# Reading a nanobody interface on the DjlA N-terminal domain protein, residue by residue

The target was a co-chaperone DjlA N-terminal domain-containing protein from Cytophagales, and the sequence used may be just one domain of it. The site lay on a mostly helical surface, with the target's N-terminal stretch alongside.

Target sequence: MIQNTETPDLYIGLGSLIYALAKVDGNFQLDEMQTAKEILAKEPHGELALYALMLREEYDETVEEAYAFAMRRFSSQRDQFDKPTQKRFLDLLQRIANAHDDVSRKEQALIDRFRRDARRLRALPSGQPSRPTPVS

Starting nanobody (VHH): QWQLVESGGGLVQAGGSLRLSCTASGFSISPYVIGWYRQTAGNEREWVAFISSKGKTVYADSVKGRFTISRDNAKNTVYLQMNSLKPEDTAVYYCATIVETGERFFQYWGQGTPVTVSS

Every structure and binding outcome here is a prediction, with no measured affinity behind it. Residues are numbered sequentially along each chain, not by an antibody scheme. Each mutant was made from, and compared with, the best design up to that point, called the working design.

## CDR1, CDR2 and the flanking CDR3 loop

The first mutation was G35→N in CDR1, where the glycine had no consistent contact with the target. The mutant underperformed in silico and was dropped. Asparagine made no steady contact either. Binder K56 picked up target M54, but binder W47, F105 and W109 lost target L50, R73 and I2, respectively. A side chain here may have crowded its neighbours and disturbed the binding face indirectly.

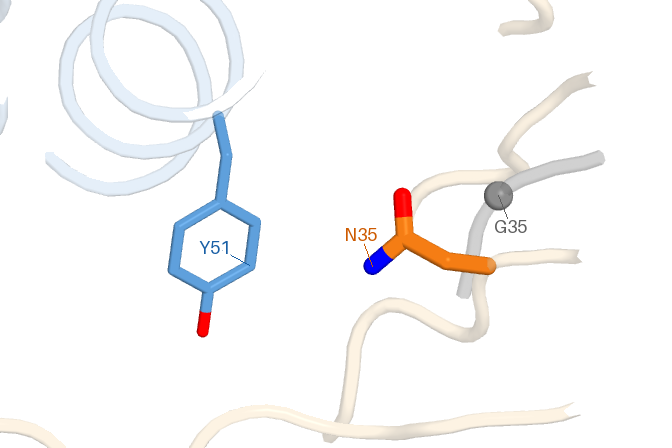
G35→N near target Y51, with the old side chain in gray, the new one in orange and target residues in blue. The close-ups each come from a single predicted structure, whose polar contacts are dashed; some don't hold up in repeat predictions, and the text doesn't count them.

F50→R replaced a CDR2 ring that rested against target L50, Y51 and M54. This was predicted to weaken binding greatly, so phenylalanine stayed. The mutant could not be placed reliably on the target, which left no new contacts to read. Presumably this hydrophobic patch suited a flat, nonpolar ring and could not repay the cost of pulling water away from arginine.

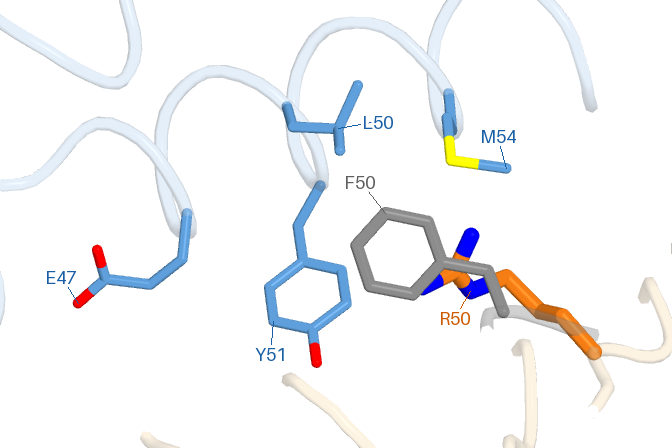
F50→R with target E47, L50, Y51 and M54.

In CDR3, F105→E changed a ring that touched target I12, F69 and R73. Predicted binding was about the same, and the mutation was not kept. The pose shifted, binder W109 left target I2, and the glutamate formed a salt bridge with target R73 while sitting near the like charge of target D9. The bridge may have offset both that repulsion and the lost packing.

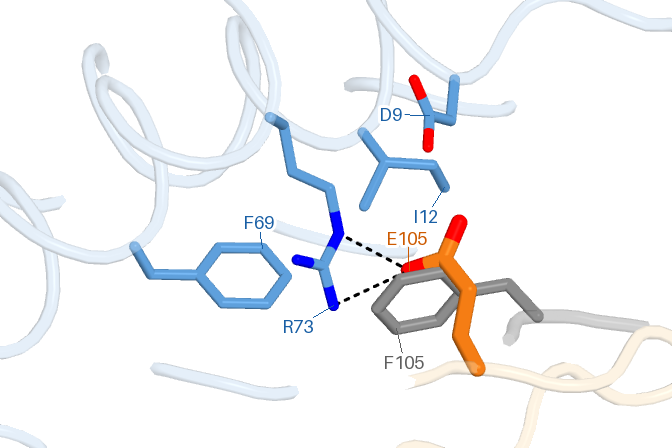
F105→E with target D9, I12, F69 and R73.

K54→N altered a CDR2 lysine that lay against target E58 and hydrogen-bonded to it through the backbone. The mutant performed on a par with the working design in silico and was set aside. Asparagine only grazed target E58, and binder Y108 took over from W109 against target I2. The lysine's contact apparently contributed little.

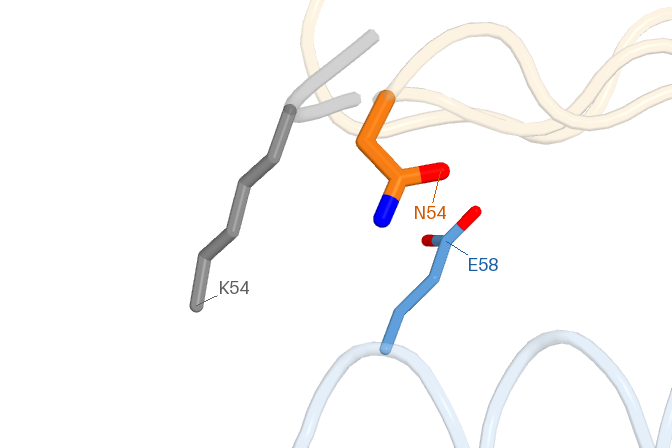
K54→N beside target E58.

V33→E changed a CDR1 valine nestled among target Y51, M54 and L55. The mutant was expected to be a much weaker binder and was rejected. No trustworthy model of its complex emerged. As with binder position 50, the likely trouble was a charge placed against a largely nonpolar surface.

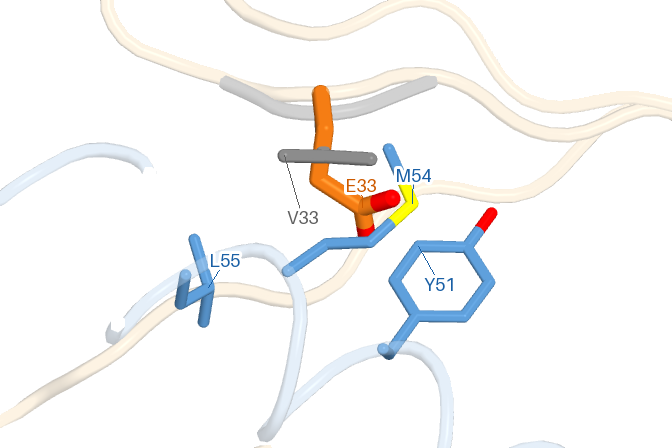
V33→E laid onto the earlier design's pose, with target Y51, M54 and L55.

Next door, I34→M replaced an isoleucine that had no lasting contact with the target. This mutant outperformed the starting sequence in silico and became the working design. Methionine also stayed clear of the target, while binder Y108 replaced W109 against target I2. That same swap had accompanied K54→N without benefit, so the contacts did not explain the gain. This position usually points into a nanobody's core, and it may have adjusted how CDR1 sat.

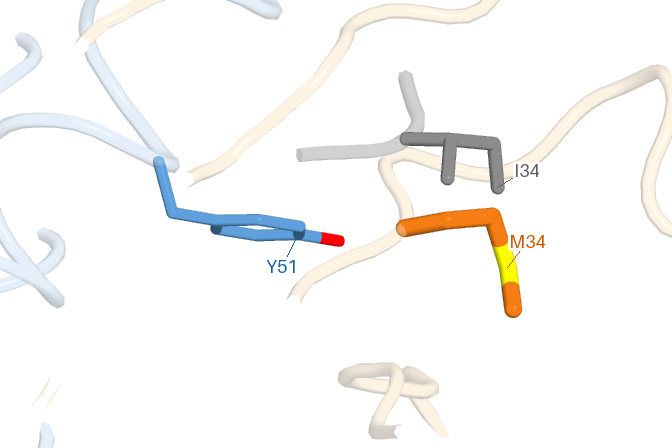
I34→M with target Y51.

## CDR3 and the target's N-terminal stretch

F105→K was made with binder M34 in place. In this background the phenylalanine touched target T7, D9, I12 and R73, and shared a backbone-to-backbone hydrogen bond with T7. The mutation was predicted to weaken binding and was discarded. Lysine retained only target I12, and binder F106 lost target E6, although binder S53 and E103 gained backbone hydrogen bonds to target E58 and R73, respectively. Since glutamate had been tolerated earlier, a plausible reading is that lysine gave up the ring's packing and brought an unhelpful positive charge toward target R73.

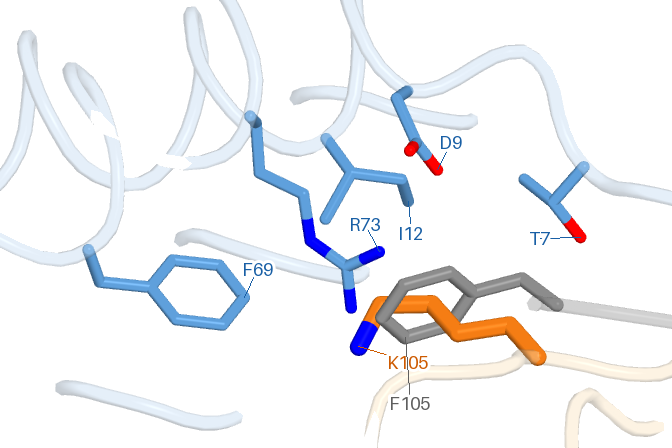
F105→K with target T7, D9, I12, F69 and R73.

F106→V shortened a CDR3 side chain that leaned on target E6. It made no appreciable difference to predicted binding, and F106 stayed. Valine merely brushed target N4 and T7. Binder F105 and Q107 lost their backbone hydrogen bonds with target T7 and T5, and binder Y108 left target I2, while binder E103 gained a backbone hydrogen bond to target R73. The grip on the target's N-terminal stretch therefore seemed to be worth little.

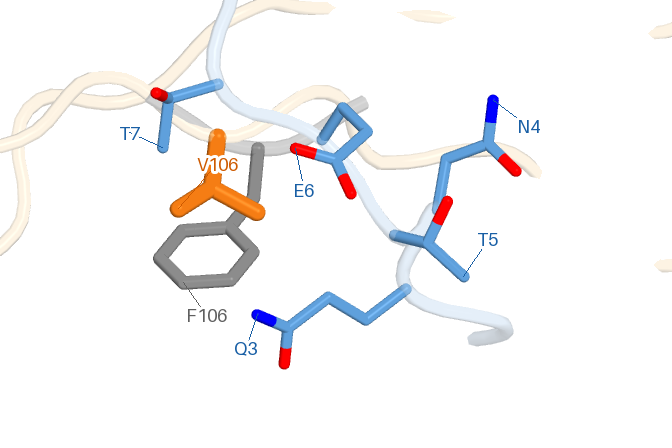
F106→V along target Q3, N4, T5, E6 and T7.

Near the start of CDR3, I98→R replaced a residue that sat against target Y51 and hydrogen-bonded to it through the backbone. The mutant was expected to bind about as well as the working design and was not adopted. Arginine preserved those interactions, reached target L48 and hydrogen-bonded to target T7. Binder E100 gained a salt bridge with target R56, and binder E103 gained one with target R72 plus a backbone hydrogen bond to R73. The cost of confining a long, charged side chain may have cancelled these additions.

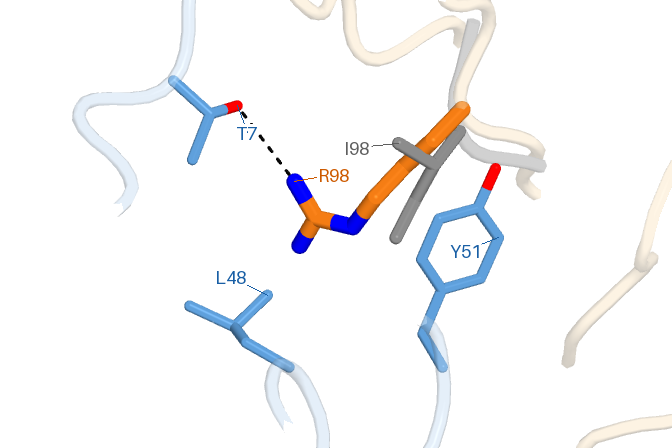
I98→R with target T7, L48 and Y51.

## The patch around target Y51 and its borders

V33→I added a methyl group's worth of bulk to the CDR1 valine, which in this working design touched target Y51 and L55. The mutation was predicted to strengthen binding and was carried forward with M34. Isoleucine reached target M54 as well as Y51 and L55. Elsewhere, binder V58 met target K37, binder E103 formed a salt bridge with target R72, and binder F105 left target D9. Taken with V33→E, this suggested a position that rewards a snug hydrophobic fit.

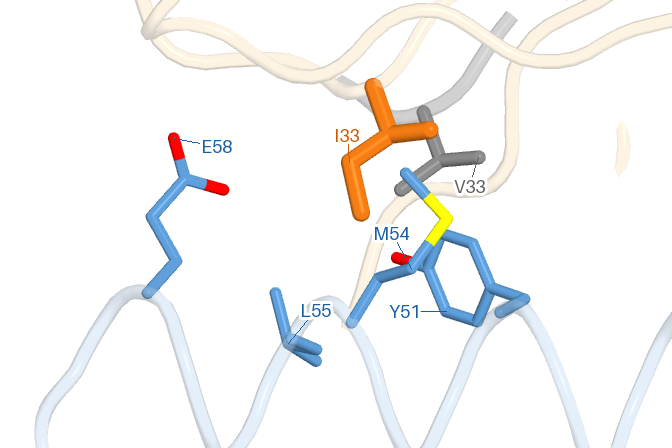
V33→I with target Y51, M54, L55 and E58.

F105→Y put a hydroxyl on the CDR3 ring, which now lay against target I12, Y51 and F69. The two designs came out level in silico, so phenylalanine remained. Tyrosine held the same contacts and added packing and backbone hydrogen bonding with target T7. The ring probably did the same job in both, with contact near the target's N terminus again adding little.

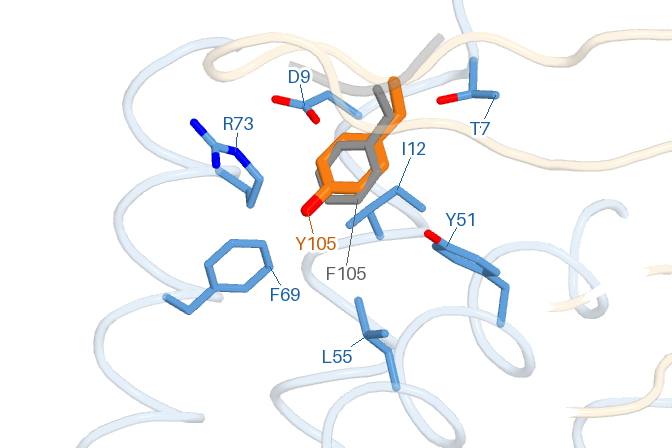
F105→Y among target residues including T7, I12, Y51 and F69.

In CDR2, K56→R exchanged a lysine that formed a salt bridge with target E57. Predicted binding was essentially unchanged, and lysine was retained. Arginine paired with target E58 instead, and binder Q111 lost contact with target M1. Switching between neighbouring glutamates looked like an even trade.

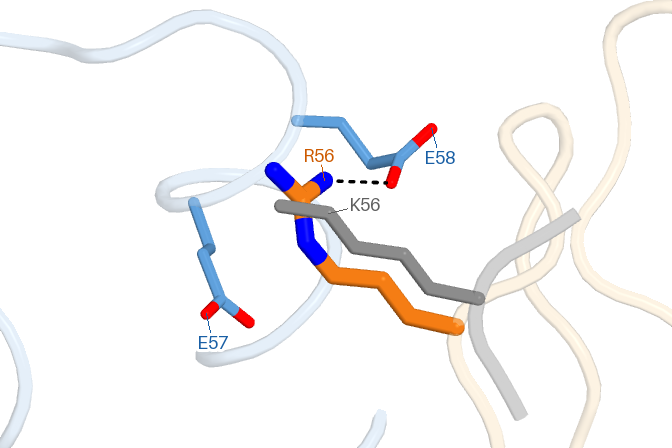
K56→R beside target E57 and E58.

## CDR3 and the target's arginines

G102→E gave a side chain to a CDR3 position that had no stable contact with the target. The mutant was expected to be a stronger binder and became the working design, keeping I33 and M34. The glutamate formed a salt bridge with target R72 and a backbone hydrogen bond to target R73. The pose also shifted: binder E100 settled against target I12, Y51 and L55, binder E103 gave up its salt bridges with target R72 and R73, and binder F105 left target F69. An acid suits this basic patch, but the gain may have come as much from the reseated loop as from the new bridge.

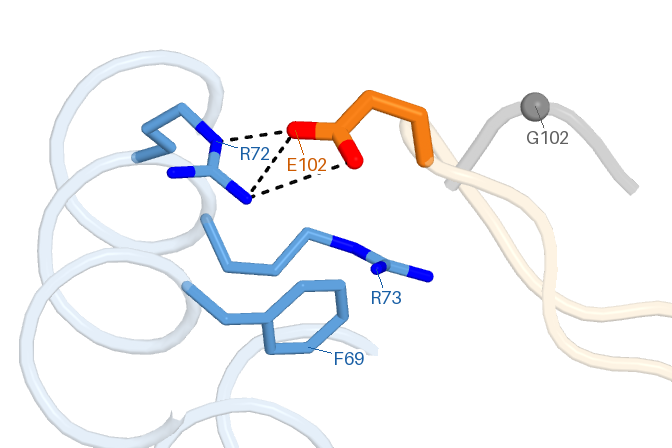
G102→E with the old binder laid onto the new pose, showing target F69, R72 and R73.

E100→Y replaced the CDR3 glutamate that now lay among target I12, Y51, L55 and F69 and formed a salt bridge with target R56. The mutant underperformed by a wide margin in silico, and E100 stayed. Tyrosine touched target I12, Y51, F69 and R73, and made hydrogen bonds to target D9 and R73 and, through its backbone, Y51. However, the salt bridge and the L55 contact were gone. Despite some new CDR2 contacts, binder Y37 and S52 lost packing with target E47 and E58, and binder T101 lost its backbone hydrogen bond to target R73. The glutamate probably offered a combination of slim shape and negative charge that the bulky, neutral ring could not supply.

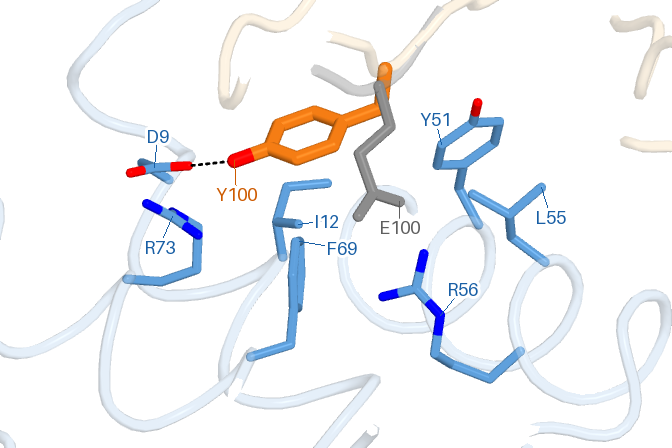
E100→Y with target D9, I12, Y51, L55, R56, F69 and R73.

R104→K changed a CDR3 arginine whose link to the target was a backbone hydrogen bond to R73. No real change in binding was predicted, and the working design stood. Lysine made the same bond, as one would expect of an interaction that does not use the side chain.

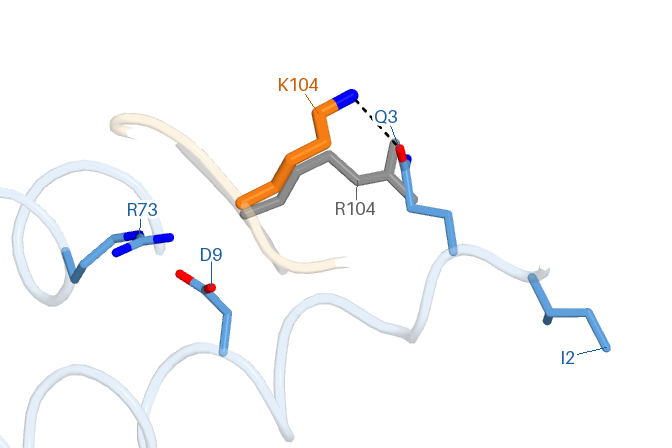
R104→K with target I2, Q3, D9 and R73.

R104→H put a shorter, mostly neutral side chain on the same backbone link to target R73. This mutant matched the working design in silico and was not kept. The hydrogen bond survived again, suggesting that neither the length nor the charge of the binder's arginine mattered much.

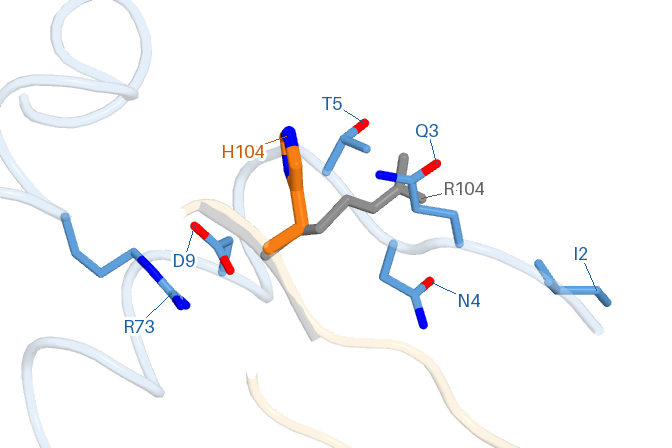
R104→H with target I2, Q3, N4, T5, D9 and R73.

## CDR2 and the acidic edge

S53→A removed a CDR2 hydroxyl that hydrogen-bonded to target E58. Predicted binding held steady, and serine was left in place. Alanine bonded to the same glutamate through its backbone, which may have made up for the missing hydroxyl.

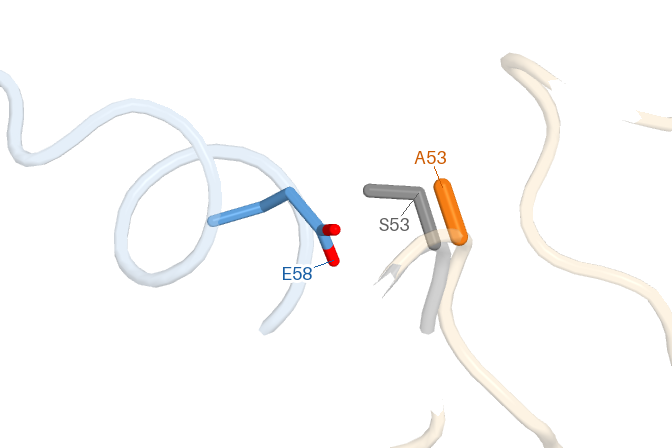
S53→A beside target E58.

K56→G stripped away the CDR2 side chain that lay along target E57 and formed a salt bridge with it. The mutant was expected to be neither a stronger nor a weaker binder, and was not adopted. Glycine scarcely reached target M54, while binder S53 gained a backbone hydrogen bond to target E58 and binder D61 gained a salt bridge with target K42. Either these compensated or the original bridge was worth little, as is common for ion pairs exposed to water. Both readings fit the indifference to arginine here.

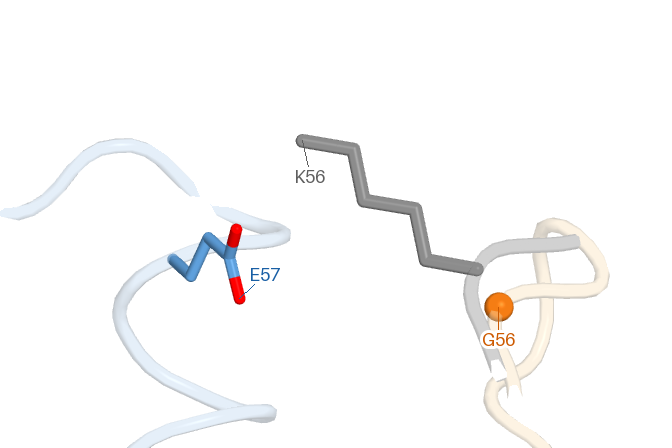
K56→G beside target E57.

## The interface as a whole

The best design overall carried V33→I/I34→M/G102→E. It was expected to be a far stronger binder than the starting nanobody, and its interface was modelled with confidence.

Final sequence: QWQLVESGGGLVQAGGSLRLSCTASGFSISPYIMGWYRQTAGNEREWVAFISSKGKTVYADSVKGRFTISRDNAKNTVYLQMNSLKPEDTAVYYCATIVETEERFFQYWGQGTPVTVSS

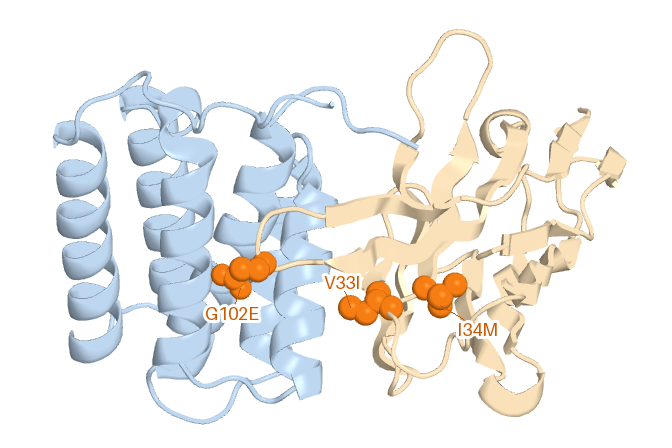
The whole final complex, with the target in pale blue, the binder in pale orange and the side chains that differ from the start as orange spheres.

The predictions favored a nonpolar centre over target Y51, M54 and L55, supplied by isoleucine at binder position 33 and phenylalanine at 50. Binder Y37, W47 and V58 added surrounding contacts, though they were never varied. Behind that face, methionine was preferred to isoleucine at binder position 34, and glycine to asparagine at 35, even though neither position steadily touched the target.

In CDR3, the models favored glutamate at 100, lying across the target's hydrophobic surface to reach R56, and glutamate at 102, paired with target R72. Backbone hydrogen bonds tied this loop to target R73. Binder position 105 accepted phenylalanine, tyrosine or, in the starting background, glutamate. Binder positions 53, 54, 56, 98, 104 and 106 tolerated the substitutions tried, without any predicted gain.

The predictions argued most strongly against charge in the hydrophobic centre, as with V33→E and F50→R, and against trading the binder's E100 for a bulky tyrosine. They also disfavored asparagine at binder position 35 and lysine at 105, and gave little reason to chase extra contacts along the target's N-terminal stretch.